The target is a phosphoglycolate phosphatase from an unclassified member of the Acidobacteriota. The site lies mainly near its C-terminus, where a short helix, a strand and a second helix form a surface bordered by charged residues. The binder is a nanobody. All structures and binding outcomes described here are computed rather than measured.

Target sequence: MSDSLRVRAVIFDVDGTLVDSLAAYRVVAERAAAPYGLTISDAVVRDALNTTRPFWDLALPPDFADRAETMEKLRREAARLWPEVLRDHGRLCPDAERVLTGLRDRGAKLGIATASRRGSLEALQRVGLIDLFDAVVTREDVTRRKPDPEGLLTCASRLGIAPRDTAYVGDSPLDMEAAHAAGMAAIGLLGGAGDATVLSAAGADRLVESLAMLADVLTVLSTTVLR

Starting nanobody: QVQLQESGGGLVQAGSSLRLACAATGSVSNIDVMGWYRQAPGKQRGMVAIINRRGFPYYADSVKGRFTISRDNAKNTVYLQMNSLKPEDTATYYCHAVTLIRVGSGIEPYQYWGQGTQVTVSS

Co-folded model of the target and the binder:
């Protein structure tokens, strides 16, 4: 007998969870770094997504010439390139529409809480999936980043659902930490930034290998249906 | 059920080394993750280092290059070698273990904690 997580709301991260953006992160970094002769590995991209350290602090060698100035130039160039690269290389994760629709049909309130800016939701907006969410919280809506729970708590408040009745779905240890700091159930999605080791150590209550498996670990509660 | 017992804490001077050990007992046939967390007074508990069954380690940035984690799967024991200790490393160090259990198509992590061992680094 598995113990499912009993919830009224499910809040999702975007990058690595609803949108497969790892390839876009690598492309943007490679394009920004090309004038400097730097090679960007998948490991560096994953490390950046799993920590609070700035990406270019991880990517540049410690003894790189004019390091601080170069980091800022790279940050600006990557930010400039990001909308186009995400449009061309970001893809909706498999089964996202079916899973979101299924949770909503079972009576769940749906939210987004992402560290990304609102423009990063374009893939969801283009296919109309944004309309399935009852609340959306982005970088512009908060003053503190994960693992601080501000974004998650803001989203739950907008949904009108208590944190204890909410699950957060993400792919990094920062997501697990933010969920616990918010008093929410933490669901770790494998295949994105974090592996089972770091997600479980960061306090995931459940790990799933795909979005499709959320139905197996969640029970949606409804106060309008008495059983 | 897994029980964790830490050892090796103490009071040392800055620049010194200590080695922590944590032995797991009970239902220990497969512990997927072992590691160390620490908590200083008035601060939240934070990850120091973790290591999976295959011996792949992960470190907090503040300890990289100074601390080394290792595990002995036959003894169900995890070690933390702490070199170049600083006063900022002063904390209660907690042993941590995770078992991953497949339940249907999902994975359920089960967390276990030791009672902690004090490390105090004087200037």
């Amino acid at each position: 007998m598995s113990d499912s997580l009993r919830v009224r709301a499910v809040i999702f991260d975007v990058d690595g969870t609803l949108v497969d953006s790892l390839a876009a992160y690598r492309v943007v970094a490679e394009r920004a770094a090309a004038p400097y002769g730097l090679t960007i590995s998948d490991a560096v991209v994953r490390d950046a997504l799993n920590t609070t350290r700035p990406f270019w602090d991880l990517a540049l060698p410690p003894d790189f010439a004019d390091r601080a100035e170069t980091m800022e130039k790279l940050r600006r160039e990557a930010a400039r390139l990001w909308p186009e690269v995400l449009r061309d290389h970001g893809r909706l994760c498999p089964d996202a529409e079916r899973v979101l629709t299924g949770l909503r049909d079972r009576g769940a309130k749906l939210g987004i809480a992402t560290a990304s800016r609102r423009g990063s939701l374009e893939a969801l907006q283009r296919v109309g999936l944004i309309d399935l969410f009852d609340a959306v919280v982005t970088r512009e809506d908060v003053t503190r980043r994960k693992p601080d729970p501000e974004g998650l708590l803001t989203c739950a408040s907008r949904l009108g659902i208590a944190p204890r009745d909410t699950a957060y779905v993400g792919d990094s240890p920062l997501d697990m930490e933010a969920a616990h700091a918010a008093g929410m159930a933490a669901i770790g999605l494998l295949g994105g930034a974090g592996d089972a080791t770091v997600l479980s150590a960061a306090g995931a209550d459940r790990l799933v290998e795909s979005l499709a498996m959320l139905a197996d670990v969640l029970t949606v509660l409804s106060t309008t249906v008495l059983r | 059920q897994v029980q964790l017992q830490e050892s090796g804490g103490g009071l040392v001077q800055a620049g010194s080394s200590l080695r922590l050990a944590c032995a797991a007992t009970g239902s220990v046939s497969n512990i997927d993750v072992m590691g160390w967390y620490r908590q200083a007074p008035g601060k939240q508990r934070g990850m120091v280092a973790i290591i999976n069954r295959r011996g792949f380690p992960y470190y907090a940035d503040s300890v990289k290059g100074r601390f080394t984690i290792s595990r002995d799967n036959a003894k169900n024991t995890v070690y933390l070698q702490m070199n170049s200790l600083k006063p900022e490393d002063t904390a209660t160090y907690y042993c941590h273990a995770v078992t991953l259990i497949r339940v249907g198509s999902g994975i359920e992590p089960y967390q276990y904690w030791g009672q902690g061992t004090q490390v105090t680094v004087s200037s």

Numbering runs sequentially along each chain, without an antibody scheme. At the start, nanobody residues V33, Y37, I50, N52, Y58 and H96 meet the target helix bearing T197, V198 and A201, while the long CDR3 loop follows the target strand around R206 and L207. Each variant is made from the best design so far, called the template, and compared with it.

## Variant 1: L100->A/E108->T

L100->A/E108->T is predicted to impair binding. In CDR3, L100 only grazes the target, and alanine makes no lasting contact. T108 gains a hydrogen bond to target D3 but gives up the salt bridge to target R206, and binder R102 loses its bridge to target E209. The lost charge pairs may explain the decline, though neither change is tested alone.

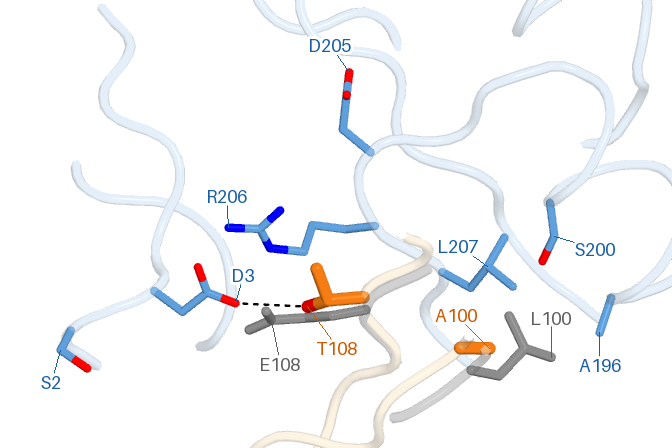
L100->A/E108->T near target D3, A196, S200 and R206, with old side chains gray, new ones orange and target residues blue. Dashes in these pictures mark polar contacts in a single prediction; a bond that most other predictions lack is treated as absent in the text.

## Variant 2: S105->G/G106->I

With S105->G/G106->I, the modelled interaction gets stronger. Position 105 trades a hydrogen bond to target D216 for a backbone-to-backbone one with target E209. Where G106 hardly reached the surface, isoleucine lies against target M213, D216 and V217. Glycine may let the backbone settle while isoleucine covers a largely hydrophobic patch of helix, but their contributions cannot be separated. Both changes enter the template.

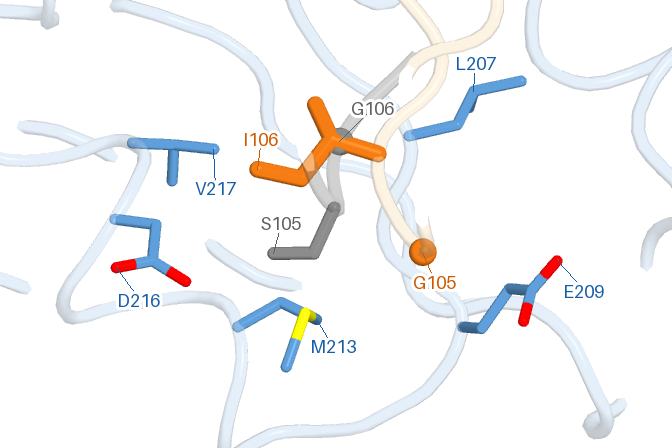
S105->G/G106->I beside target L207, E209, M213, D216 and V217.

## Variant 3: E108->R/Q111->H

E108->R/Q111->H scores about level with the template, which is kept. Arginine forms a salt bridge with target D3, replacing glutamate's bridge to target R206 and hydrogen bonds to target S2, and it brings a positive charge near R206. H111 lacks glutamine's hydrogen bond to the backbone of target S200. Gains and losses may roughly cancel.

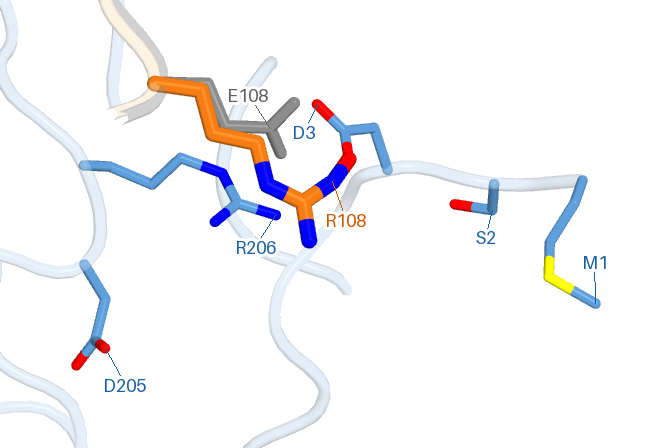
E108->R with target M1, S2, D3, D205 and R206.

## Variant 4: Q111->H

On its own, Q111->H leaves predicted binding about the same and is not adopted. The hydrogen bond to target S200 disappears, and histidine only brushes target S200, G203 and A204. That bond seems to add little here, perhaps because water can replace it.

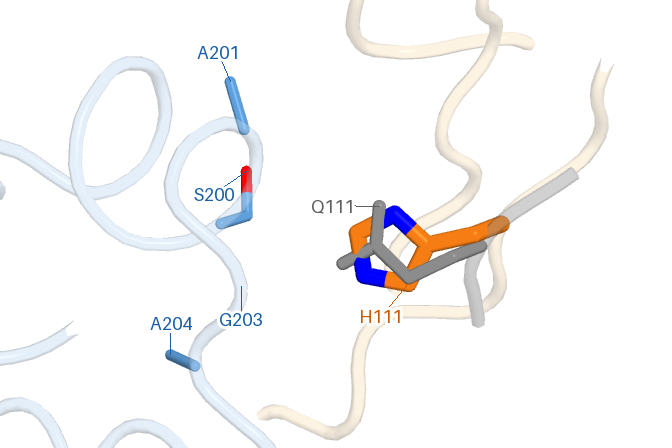
Q111->H near target S200, A201, G203 and A204.

## Variant 5: V33->L/G104->D

V33->L/G104->D scores far below the template. No reliable binding arrangement emerges, so the new contacts are unknown. In the template, V33 of CDR1 rests on target T197, and G104 lies near target E209. Leucine might crowd the helix, or aspartate might be repelled by E209.

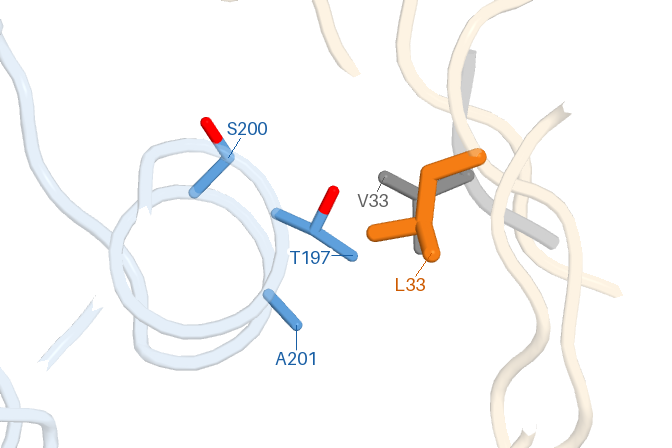
V33->L beside target T197, S200 and A201.

## Variant 6: I106->N/E108->D

The modelled interaction gets much weaker with I106->N/E108->D, and the nanobody docks differently. N106 leaves the target's M213 and V217 patch and merely skims target T51 and R53, while D108 finds no stable partner. A polar amide probably suits that patch poorly, and the shorter acid may not reach glutamate's partners. Either could be responsible.

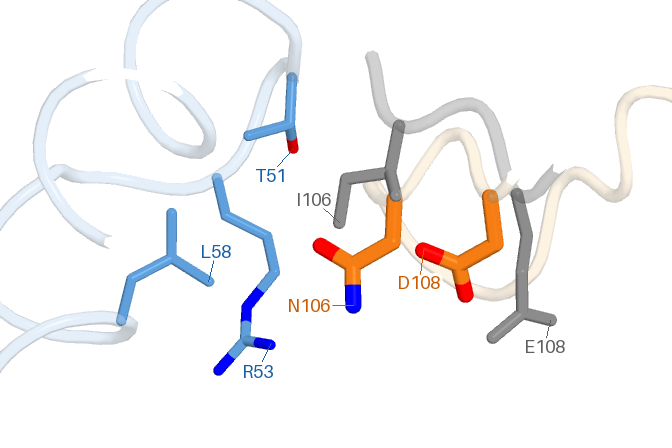
I106->N/E108->D near target T51, R53 and L58, with the old binder laid onto the new pose.

## Variant 7: P109->G

P109->G is predicted to impair binding severely. Proline sits against target S200, R206 and L207, whereas the glycine variant cannot be placed with confidence. Proline's ring both supplies a contact surface and restrains the backbone, so removing it plausibly costs packing and loosens CDR3.

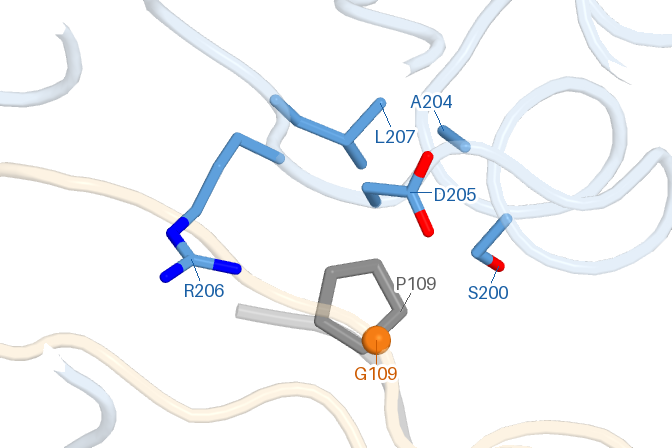
P109->G laid onto the earlier design's pose, near target S200, R206 and L207.

## Variant 8: P109->Q

P109->Q also scores far below the template. Glutamine still touches target S200 and L207 and adds hydrogen bonds to S200 and the backbone of target A204. Other CDR3 residues gain contacts too, but binder E108 loses its salt bridge to target R206, and binder Q111 its bond to S200. Together with the glycine result, this suggests that proline's hold on the loop's shape is worth more than extra hydrogen bonds.

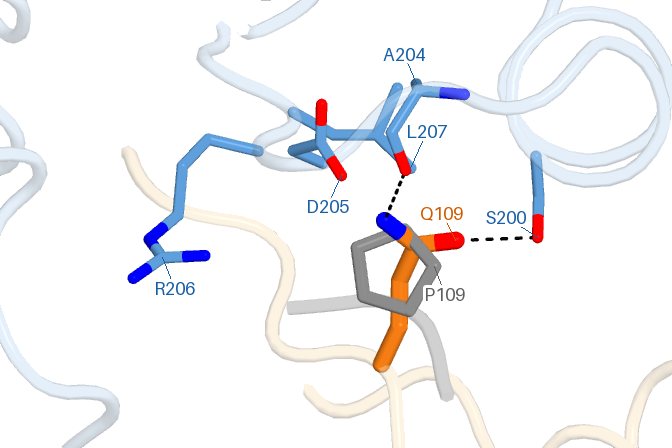
P109->Q among target S200, A204, D205, R206 and L207.

## Variant 9: V103->P

V103->P makes the modelled interaction much weaker. Valine's only contact is target M1, which hardly explains so large an effect, and the variant has no dependable pose to inspect. Proline may force a backbone shape that this part of CDR3 cannot accommodate.

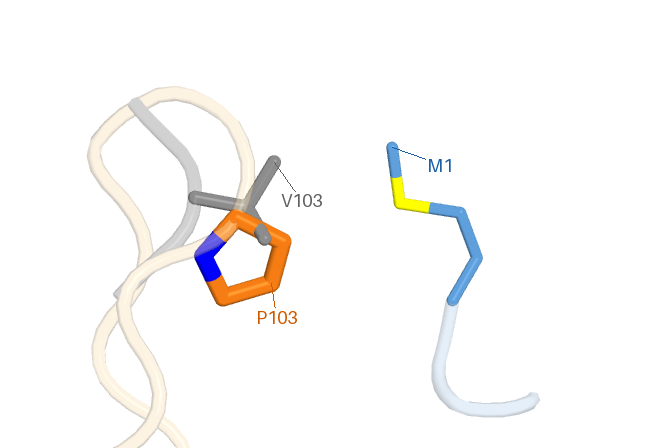
V103->P next to target M1.

## Variant 10: I50->T

A large loss of binding is predicted for I50->T. This CDR2 isoleucine spans target T197, V198 and A201, and with threonine the nanobody's placement becomes uncertain. A smaller, more polar side chain probably covers this mostly nonpolar helix face less well.

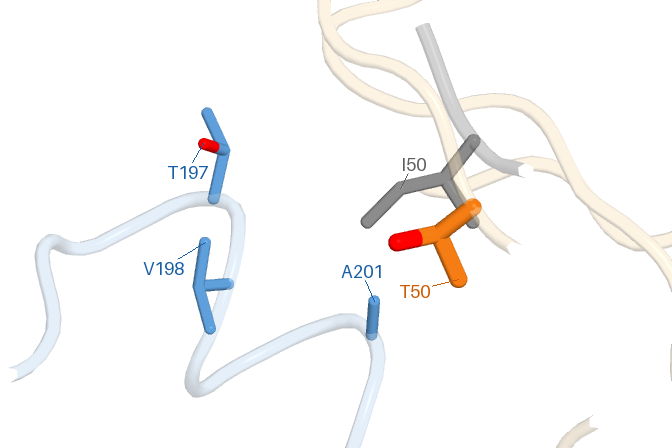
I50->T facing target T197, V198 and A201.

## Variant 11: I107->M/P109->H

I107->M/P109->H falls far below the template and yields no trustworthy complex. I107 normally lies against target L207, their backbones joined by hydrogen bonding. Methionine could keep that bond, but it lacks the beta branching that favors an extended backbone. Since the other replacements of P109 are so costly, losing proline may be explanation enough.

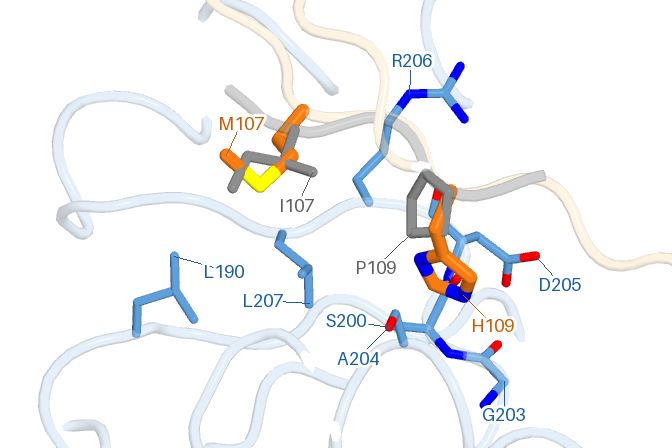
I107->M/P109->H laid onto the earlier design's pose, near target L190, S200, R206 and L207.

## Variant 12: V33->K

With V33->K, the modelled interaction weakens sharply. Valine's contact with target T197 gives way to a complex too uncertain to read. Lysine is long and charged, and likely fits poorly where a compact nonpolar group meets the helix.

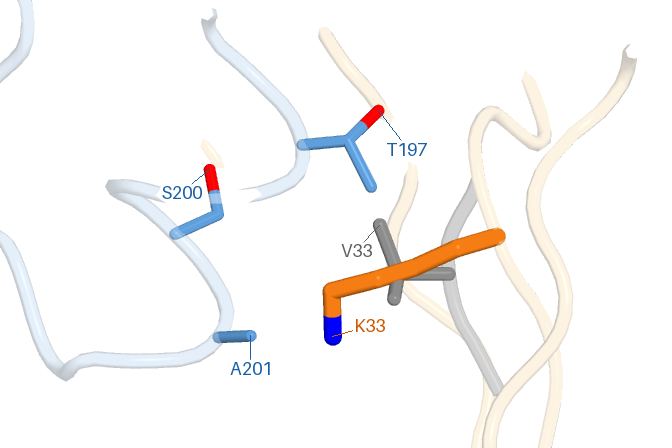
V33->K near target T197, S200 and A201.

## Variant 13: V98->F

V98->F is predicted to impair binding greatly. In CDR3, valine only just reaches target S200 and A201, while phenylalanine presses against target T197 and A201. However, the nanobody shifts: its Y37 loses the hydrogen bond to A201's backbone, and its Y58 loses both the bond to target D195 and contact with T197. The bulky ring appears to gain its contacts by displacing others.

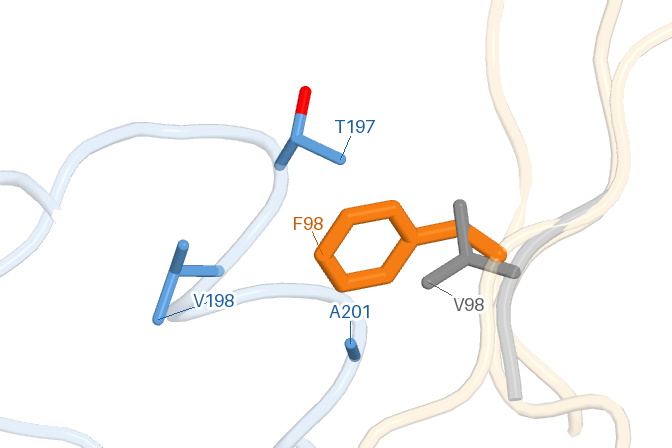
V98->F by target T197, V198 and A201, with the old binder laid onto the new pose.

## Variant 14: E108->R

E108->R alone is predicted to improve binding, and it joins the template. As in variant 3, the salt bridge switches from target R206 to target D3, while contacts with target M1 and S2 are lost. Pairing with D3 may outweigh the nearby like charge, particularly as the arginine still lies against R206. The contacts do not show why the gain vanishes alongside Q111->H, which is neutral alone, but the comparison shows the value of testing paired changes separately.

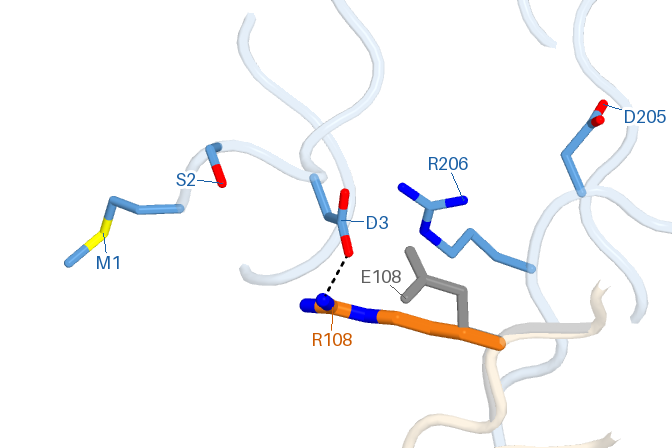
E108->R beside target M1, S2, D3, D205 and R206.

## Variant 15: V33->A

V33->A scores far below the updated template. Alanine scarcely reaches target T197, binder I50 and Y58 lose contact with that residue, and Y58 no longer hydrogen bonds to target D195. Since larger replacements also fare badly, valine's particular size and shape seem to help seat its neighbors on the helix.

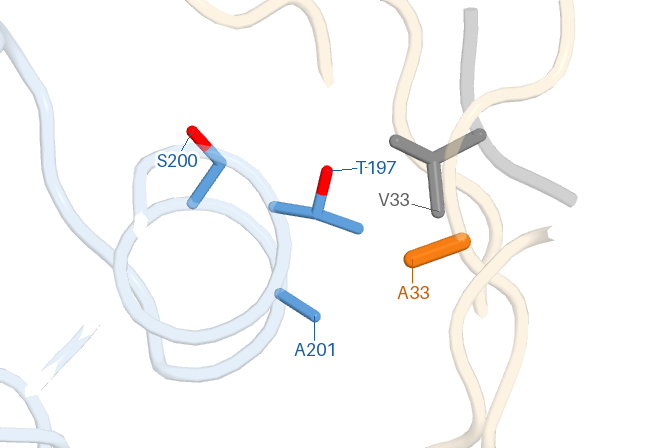
V33->A facing target T197, S200 and A201.

## The resulting design

The best design carries S105->G/G106->I/E108->R and scores far above the starting nanobody, with a confidently predicted interface.

Final sequence: QVQLQESGGGLVQAGSSLRLACAATGSVSNIDVMGWYRQAPGKQRGMVAIINRRGFPYYADSVKGRFTISRDNAKNTVYLQMNSLKPEDTATYYCHAVTLIRVGGIIRPYQYWGQGTQVTVSS

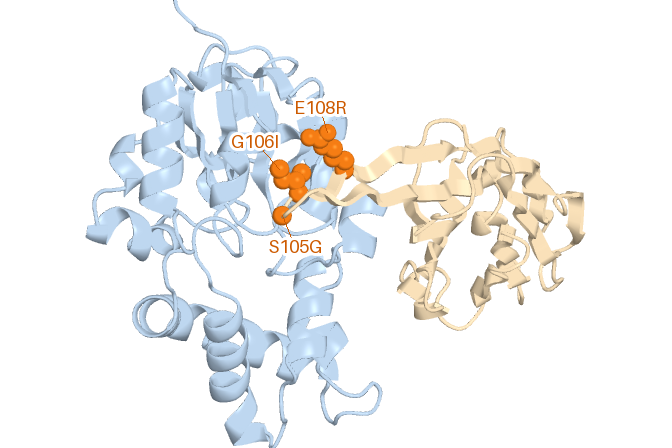
The whole final complex, with the target pale blue, the binder pale orange and side chains that differ from the start as orange spheres.

## What this target wants

At the target's T197, V198 and A201 helix face, the predictions favor closely fitted, branched hydrophobic residues: V33, I50 and V98 on the binder, supported by hydrogen bonds from Y37 and Y58. They argue against shrinking or charging position 33, a small polar residue at 50, or a bulky ring at 98.

Along the target strand, they favor a CDR3 that pairs backbone to backbone, binder G105 with target E209 and binder I107 with target L207. The preferred loop also offers hydrophobic I106 to target M213 and V217, positive R108 to target D3, and rigid P109 to target S200 and L207. Histidine at binder position 111 brings no benefit. Avoid replacing the proline at 109 or introducing one at 103, and judge any new contact by what it displaces elsewhere.